# Substitutions in an antibody Fv directed at C.ClaIP

The target was C.ClaIP from Bacillales: MIIRSMKNDNDVILTQEIKRIEFQKAFGKNIKRLRQQQELTQDRLGYLAELDRSYIGGIERGERNVCLSNIKRIADALKVSVNDLFNFKEATTYEELCTND

The starting Fv, numbered sequentially along each chain: VH: QVQLQESGPGLVKPSETLSLTCTVSGGSISSSSNSWGWIRQPPGKGLEWIGSIFSSGSTTYNPSLKSRVTISVDTSKNQFSLKMNSMTAADTAVYYCARVIFALRSGGGGTIVATVPYWGQGTLVTVSS VL: QSALTQPPSVSGAPGQRVAISCTGSSASSAMRSSVHWYQQLPRTAPKLLIYGDNKRKSGVPDRFSGSQSGTSASLVITGLQPEDEADYFCQSWDSSLSEAVFGTGTKVTVL

In silico complex, binder last:
Amino acid sequence: MIIRSMKNDNDVILTQEIKRIEFQKAFGKNIKRLRQQQELTQDRLGYLAELDRSYIGGIERGERNVCLSNIKRIADALKVSVNDLFNFKEATTYEELCTND
Amino acid sequence: QVQLQESGPGLVKPSETLSLTCTVSGGSISSSSNSWGWIRQPPGKGLEWIGSIFSSGSTTYNPSLKSRVTISVDTSKNQFSLKMNSMTAADTAVYYCARVIFALRSGGGGTIVATVPYWGQGTLVTVSS
Amino acid sequence: QSALTQPPSVSGAPGQRVAISCTGSSASSAMRSSVHWYQQLPRTAPKLLIYGDNKRKSGVPDRFSGSQSGTSASLVITGLQPEDEADYFCQSWDSSLSEAVFGTGTKVTVL
């Protein structure tokens, strides 16, 4: 069974997890870029979005699967559209992962 | 920096279950966006990947070992663990916990790359009656 | 059968060049992925030296270099030093086996 074999294949699981991680990292990197362009600290962005600084930090490191309501809060706090938060082209590369520790 | 330390018994009887824990220090197990794994090395022999776990809880296992291996994560203790059932003399080895990085080469839909940039010091597990 | 085969040993005098091959079997897809290299000093854990075929990990001397072509990869040590005496392993991901595979290992002896 093609579908059952794909579900149990390590390569299928890994591809899905890698894509999730790369997307979350790319999203977080774009949030950090937008925040820094406005010269905001993580504390200040958190205040404006009504979110904890530690939550903002986790987003920027790609560690959080952010719900839609919090995405909207961040867009409003940064004074950009939700579309602008997703304006990124590239996933995190393998080399980038190996050079971070 | 992030450091890895294995703990658990050094002696296991045949047919019994091995249980090892890896404690991550110098950082959070959740702060990594990739995976944590177990690798073993029989004395004087080569290395064998056992399996890996992502912070999401998703696991990948060496297909030859999958039927008797469970890897789990406890984020509250900053630890991940290995359970291996039905141990035999052939399972005598140094067991390493490690950080395992998985990536896709060539634009995300490509070939899987797996790298092991950080290793624990290893713990010898002997299977003997 | 190992998916990645290495010579069991190589040797050289201090200052010389040694090369370690890592060859994929015809049944293996490990050489379709990137090859990494690890150094294992006696009674220690392996340490990543080269990743992505040819990139040195931070702190690894320039005298270590890697390459991959076709079904084979190579680790080269130039200016061989006594502290380079260790076991060396290549490693890749084999999509045919759905697993990480390590080479058979090479002992480098410094004469």

All structures and binding effects described here were predicted by computation rather than measured in a laboratory.

Trial 1. Heavy-chain threonine 60 to aspartate was paired with light-chain serine 95 to asparagine. The threonine had rested against target Asn10, Ile13 and Leu14, and the serine had hydrogen-bonded to target Asp11. The pair was predicted to diminish binding greatly. No reliable bound arrangement emerged, though a charge beside nonpolar side chains was plausibly costly.

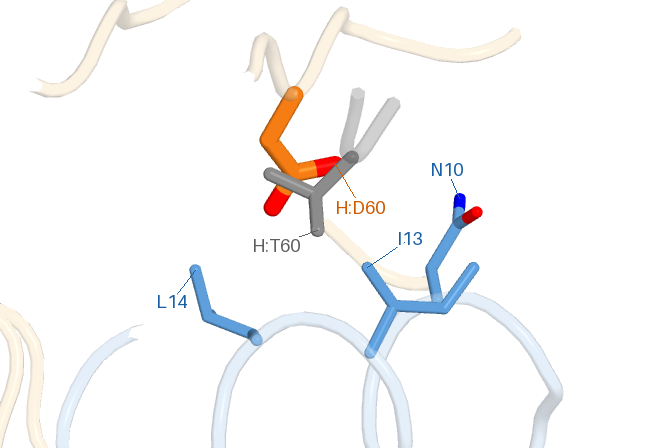
Heavy-chain threonine 60 (gray) to aspartate (orange), with target Asn10, Ile13 and Leu14 (blue). Each close-up shows one of several predicted models, with close polar atoms joined by dashes; the text follows the consensus of the predictions, so the two can differ.

Trial 2. The heavy-chain substitutions serine 32 to glutamate and tyrosine 118 to isoleucine replaced residues that grazed target Glu63 and lay against target Asp101, respectively. Predicted binding was essentially unchanged, and the starting design remained the current lead. Glu32 only brushed target Lys25 and Glu63, while Ile118 made no lasting contact, suggesting that neither original residue contributed much.

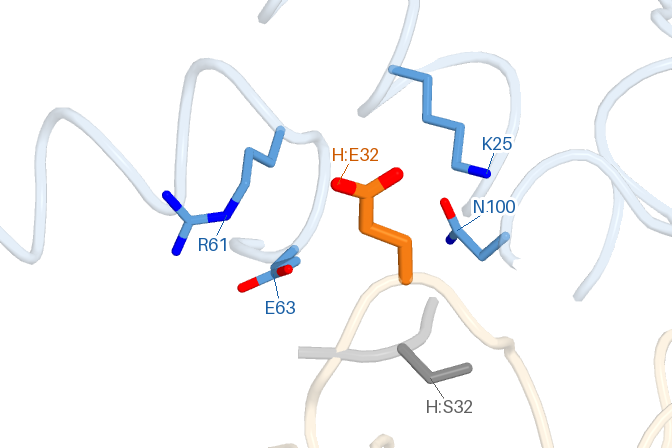
Heavy-chain serine 32 to glutamate, with target Lys25 and Glu63.

Trial 3. Heavy-chain threonine 60 to aspartate, at the target's Asn10, Ile13 and Leu14 patch, now accompanied heavy-chain serine 30 to asparagine, at the fringe of target Glu63. Predicted binding diminished. Asn30 stayed peripheral, and Asp60 kept only Leu14, probably because a carboxylate suited this largely nonpolar patch poorly.

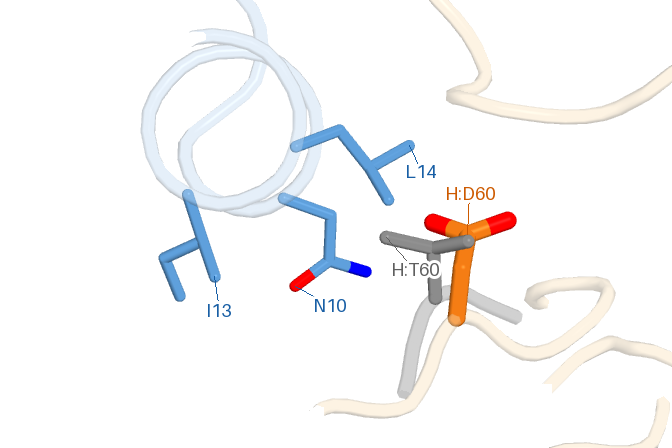
Heavy-chain threonine 60 to aspartate, with target Asn10, Ile13 and Leu14.

Trial 4. The first heavy-chain binding loop received serine 31 to asparagine, serine 32 to methionine and serine 33 to arginine. Ser31 and Ser32 had scarcely reached target Glu63, while Ser33 had hydrogen-bonded to target Lys25. Predicted to boost binding, this set became the current lead. Asn31 hydrogen-bonded to Glu63, and the Met32 backbone bonded to target Arg20 and the Glu63 backbone. Arg33 lay along target Ile21, Lys25, Gly62 and Glu63 and bonded to the target's Arg61 backbone. Together these contacts apparently outweighed any repulsion between the arginine and Lys25.

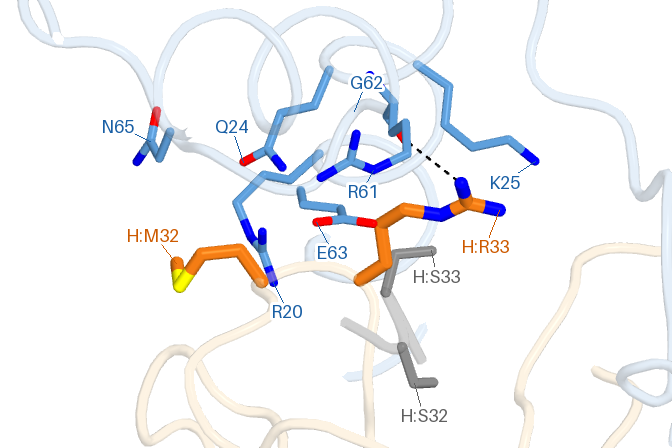
Heavy-chain serine 32 to methionine and serine 33 to arginine, with target Arg20, Lys25, Arg61 and Glu63.

Trial 5. Heavy-chain isoleucine 112 to tyrosine came with light-chain tryptophan 93 to asparagine. Both old residues had touched target Asp11 and Leu14, with the tryptophan also meeting target Asn10 and hydrogen-bonding to Asp11. Binding was predicted to diminish sharply. Tyr112 met target Ile18 instead, and Asn93 had no stable partner, so losing the fit around Asp11 and Leu14 was the likely cause.

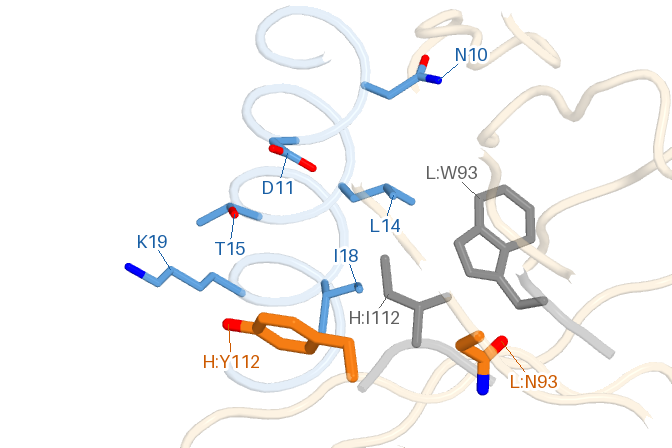
Heavy-chain isoleucine 112 to tyrosine and light-chain tryptophan 93 to asparagine, with target Asp11, Leu14 and Ile18.

Trial 6. This trial combined heavy-chain asparagine 31 to histidine, threonine 60 to isoleucine and valine 113 to phenylalanine. Their respective target partners had been Glu63, the patch around Ile13, and Leu97. The combination greatly diminished predicted binding. Ile60 kept threonine's contacts, but His31 touched Glu63 without a hydrogen bond, heavy-chain Met32 lost its backbone bonds, and Phe113 traded Leu97 for target Tyr94. The new rings therefore seemed likelier causes than the isoleucine.

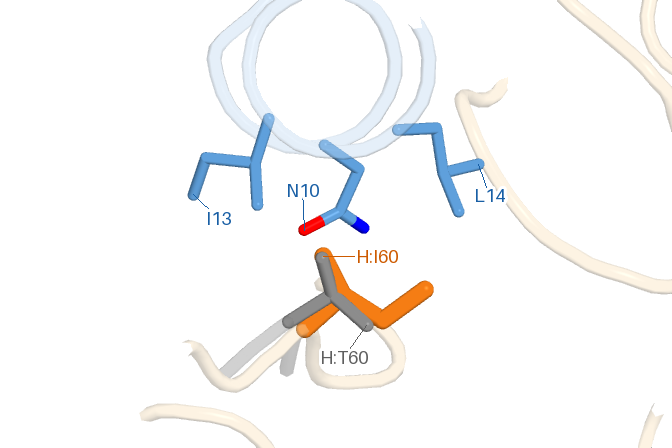
Heavy-chain threonine 60 to isoleucine, with target Asn10, Ile13 and Leu14.

Trial 7. Heavy-chain asparagine 34 to arginine and threonine 60 to valine came next. Asn34 had lacked a consistent partner, whereas Thr60 had touched target Asn10, Ile13 and Leu14. The pair was predicted to boost binding and was carried forward. Val60 kept the same neighbours, while Arg34 and heavy-chain Arg99 formed salt bridges with target Asp101. Charge pairing may have helped, as may exchanging threonine's hydroxyl for a methyl beside nonpolar residues.

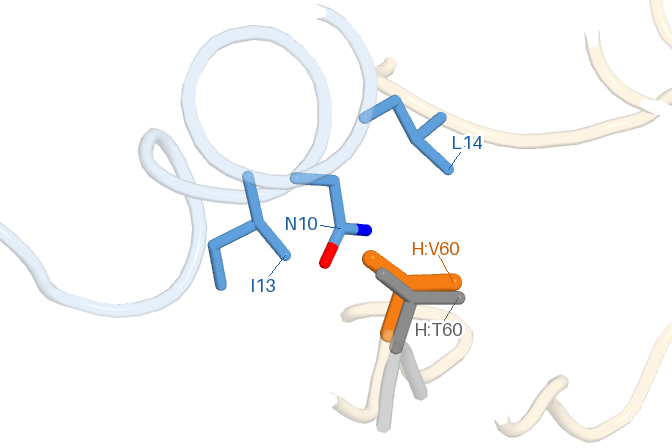
Heavy-chain threonine 60 to valine, with target Asn10, Ile13 and Leu14.

Trial 8. Heavy-chain isoleucine 101 to serine and tyrosine 118 to isoleucine joined light-chain serine 98 to glycine. Ile101 had touched target Leu97, Cys98 and Thr99; Tyr118, target Thr99 and Asp101; and Ser98, target Asn10 and Asp11. A boost in binding was predicted, and all three entered the current lead. Ser101 hydrogen-bonded to the target's Glu96 backbone, Ile118 met target Asn100, and Gly98 retained the backbone bond to Asn10. Heavy-chain Arg33 and Arg34 gained salt bridges to target Glu95 and Glu96, respectively, suggesting that smaller side chains let the target's acidic C-terminal segment settle against them.

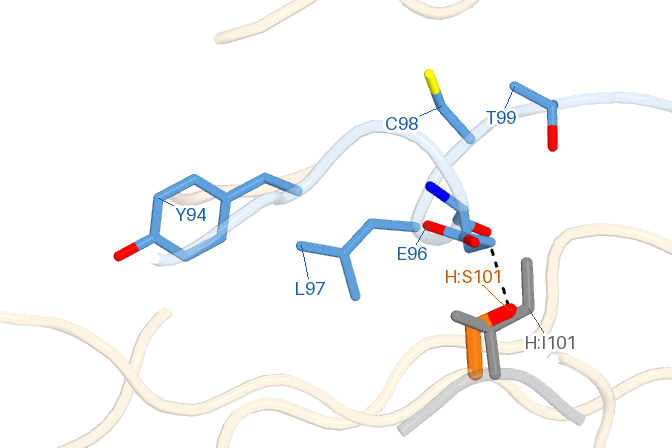
Heavy-chain isoleucine 101 to serine, with target Glu96, Leu97, Cys98 and Thr99.

Trial 9. The heavy-chain substitutions were arginine 33 to phenylalanine, serine 56 to isoleucine and threonine 115 to glutamate. Arg33 had bonded to target Arg61, Glu95 and Glu96, Ser56 to target Glu17, and Thr115 to the target's Leu97 backbone. Predicted binding diminished steeply. Phe33 preserved much of the packing and Glu115 hydrogen-bonded to target Tyr94, but all those earlier bonds vanished, which probably explained the decline.

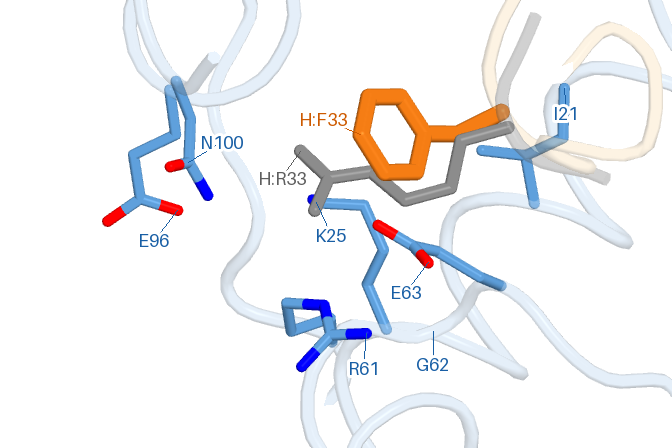
Heavy-chain arginine 33 to phenylalanine, with target Ile21, Lys25, Glu63 and Glu96.

Trial 10. Heavy-chain serine 30 to histidine, phenylalanine 102 to methionine and alanine 103 to tyrosine were tried together. Ser30 had skimmed target Glu63, Phe102 had covered target Leu14 and Ile18, and Ala103 had adjoined target Tyr94 and Leu97. They were predicted to diminish binding. His30 remained marginal and Met102 kept both partners, but Tyr103 exchanged Leu97 for target Glu95. Its bulk may have displaced that segment, since heavy-chain Arg33 lost its bridge to Glu95.

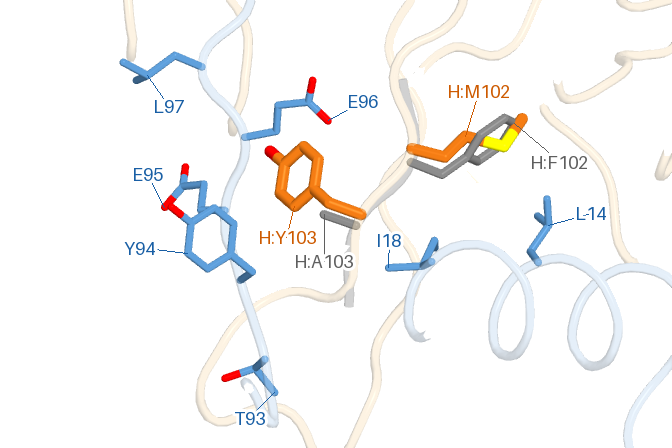
Heavy-chain phenylalanine 102 to methionine and alanine 103 to tyrosine, with target Leu14, Ile18, Tyr94 and Glu95.

Trial 11. Heavy-chain phenylalanine 54 to tyrosine, serine 56 to glycine and proline 117 to valine followed. Phe54 had contacted target Leu14, Glu17 and Ile21, Ser56 had bonded to Glu17, and Pro117 had touched target Leu97 and Cys98. The computed result was diminished binding. Tyr54 kept the ring's contacts, Gly56 had none, and Val117 shifted to target Thr99, pointing tentatively to the missing serine hydroxyl or proline packing.

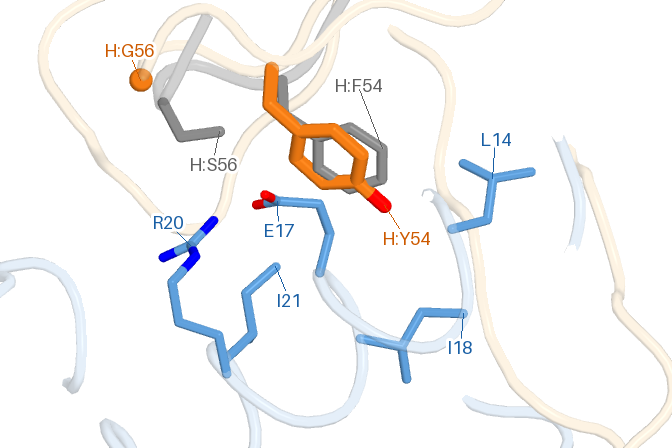
Heavy-chain phenylalanine 54 to tyrosine and serine 56 to glycine, with target Leu14, Glu17 and Ile21.

Trial 12. Two heavy-chain reversions, serine 101 to isoleucine and isoleucine 118 to tyrosine, accompanied heavy-chain serine 106 to arginine. Ser101 had engaged target Glu96 and Leu97, Ile118 target Asn100, and the Ser106 backbone target Tyr94. This set was predicted to diminish binding. Ile101 regained its earlier packing but lacked the bond to Glu96, Tyr118 made only glancing contacts, and Arg106 met target Glu95. The salt bridges to Glu95 and Glu96 noted in trial 8 disappeared, supporting the idea that this segment needed room.

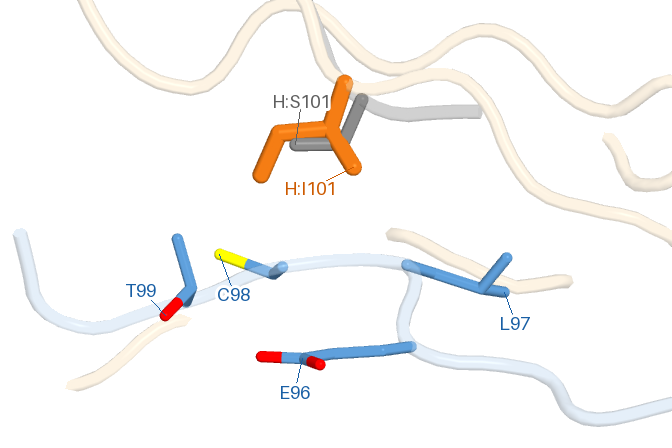
Heavy-chain serine 101 to isoleucine, with target Glu96, Leu97, Cys98 and Thr99.

Trial 13. Heavy-chain phenylalanine 54 to histidine was combined with heavy-chain arginine 105 to tryptophan. Phe54 had spanned target Leu14, Glu17 and Ile21, while Arg105 had hardly reached target Tyr94. Modelled binding was greatly diminished. Trp105 settled against Tyr94, but His54 lost Leu14. A smaller, more polar ring probably suited that helix face poorly, although the tryptophan could have shared responsibility.

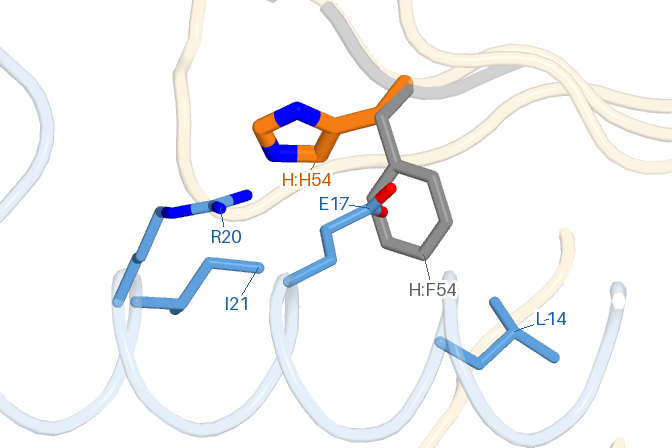
Heavy-chain phenylalanine 54 to histidine, with target Leu14, Glu17 and Ile21.

Trial 14. Heavy-chain arginine 34 to asparagine and isoleucine 118 to lysine came with light-chain glycine 98 to threonine. Arg34 had paired with target Glu96 and Asp101, Ile118 had touched target Asn100, and the Gly98 backbone had bonded to target Asn10. Binding diminished in the prediction. Thr98 preserved the backbone bond, but Asn34 merely grazed Asp101 and Lys118 found no steady partner. The lost salt bridges were a likely contributor.

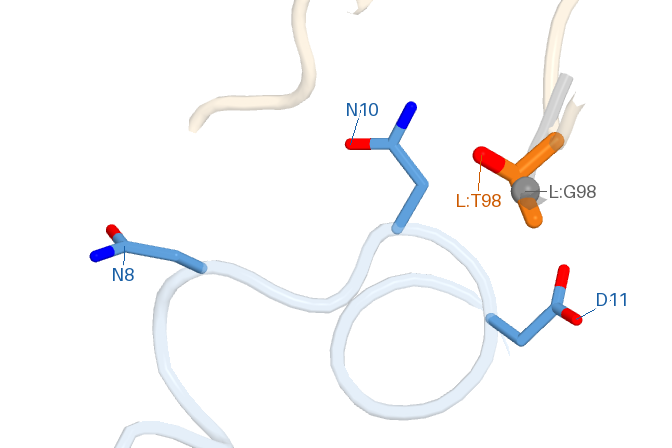
Light-chain glycine 98 to threonine, with target Asn8, Asn10 and Asp11.

Trial 15. Heavy-chain leucine 104 to arginine and proline 117 to isoleucine were introduced. Leu104 had lain against target Ile18 and Lys19, its backbone bonding to target Tyr94, and Pro117 against target Leu97 and Cys98. The pair was predicted to diminish binding. Arg104 kept Ile18 and hydrogen-bonded to target Thr15 but lost its other partners, while Ile117 only brushed Cys98. The new bond apparently could not repay the lost packing.

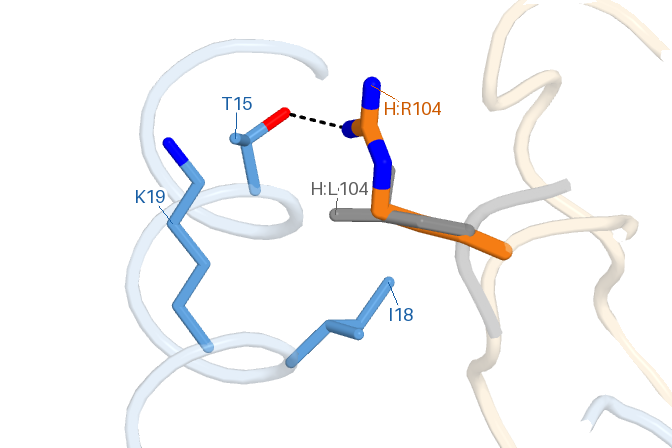
Heavy-chain leucine 104 to arginine, with target Thr15, Ile18 and Lys19.

The best design overall carried the substitutions of trials 4, 7 and 8, which together were predicted to boost binding greatly over the start: VH: QVQLQESGPGLVKPSETLSLTCTVSGGSISNMRRSWGWIRQPPGKGLEWIGSIFSSGSTVYNPSLKSRVTISVDTSKNQFSLKMNSMTAADTAVYYCARVSFALRSGGGGTIVATVPIWGQGTLVTVSS VL: QSALTQPPSVSGAPGQRVAISCTGSSASSAMRSSVHWYQQLPRTAPKLLIYGDNKRKSGVPDRFSGSQSGTSASLVITGLQPEDEADYFCQSWDSSLGEAVFGTGTKVTVL

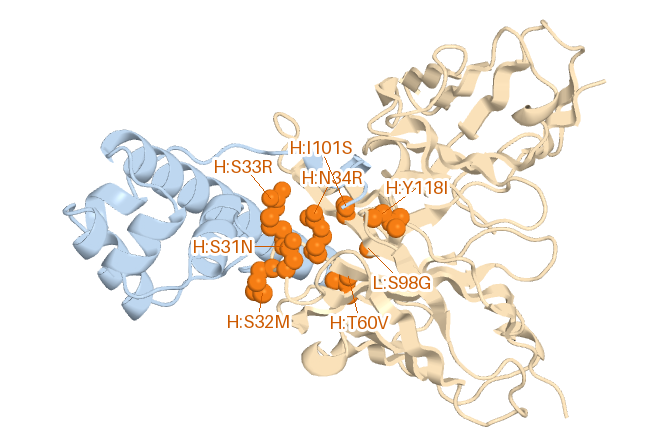
The final complex, with the target pale blue, the binder pale orange and the substituted side chains as orange spheres.

The predictions favored nonpolar cover for the target's Leu14, Ile18 and Ile21 helix face: aromatic rings at heavy-chain Phe54 and Phe102 and light-chain Trp93, and aliphatic side chains at heavy-chain Val60, Leu104 and Ile112. Small hydrogen-bonding residues bordered it, with heavy-chain Ser56 and Ser58 meeting target Glu17, and light-chain Ser95 meeting target Asp11.

They also favored heavy-chain Asn31 and Met32 against target Glu63, arginines at heavy-chain 33 and 34 for the acidic C-terminal segment, and compact heavy-chain Ser101, Ala103, Val113 and Pro117 around target Leu97. The heavy-chain changes to avoid were aspartate at 60, histidine at 54, added bulk near target Leu97 and removal of either arginine; replacing heavy-chain Ile112 and light-chain Trp93 together was also disfavored. Because substitutions always came in groups, each single-position preference remained an inference.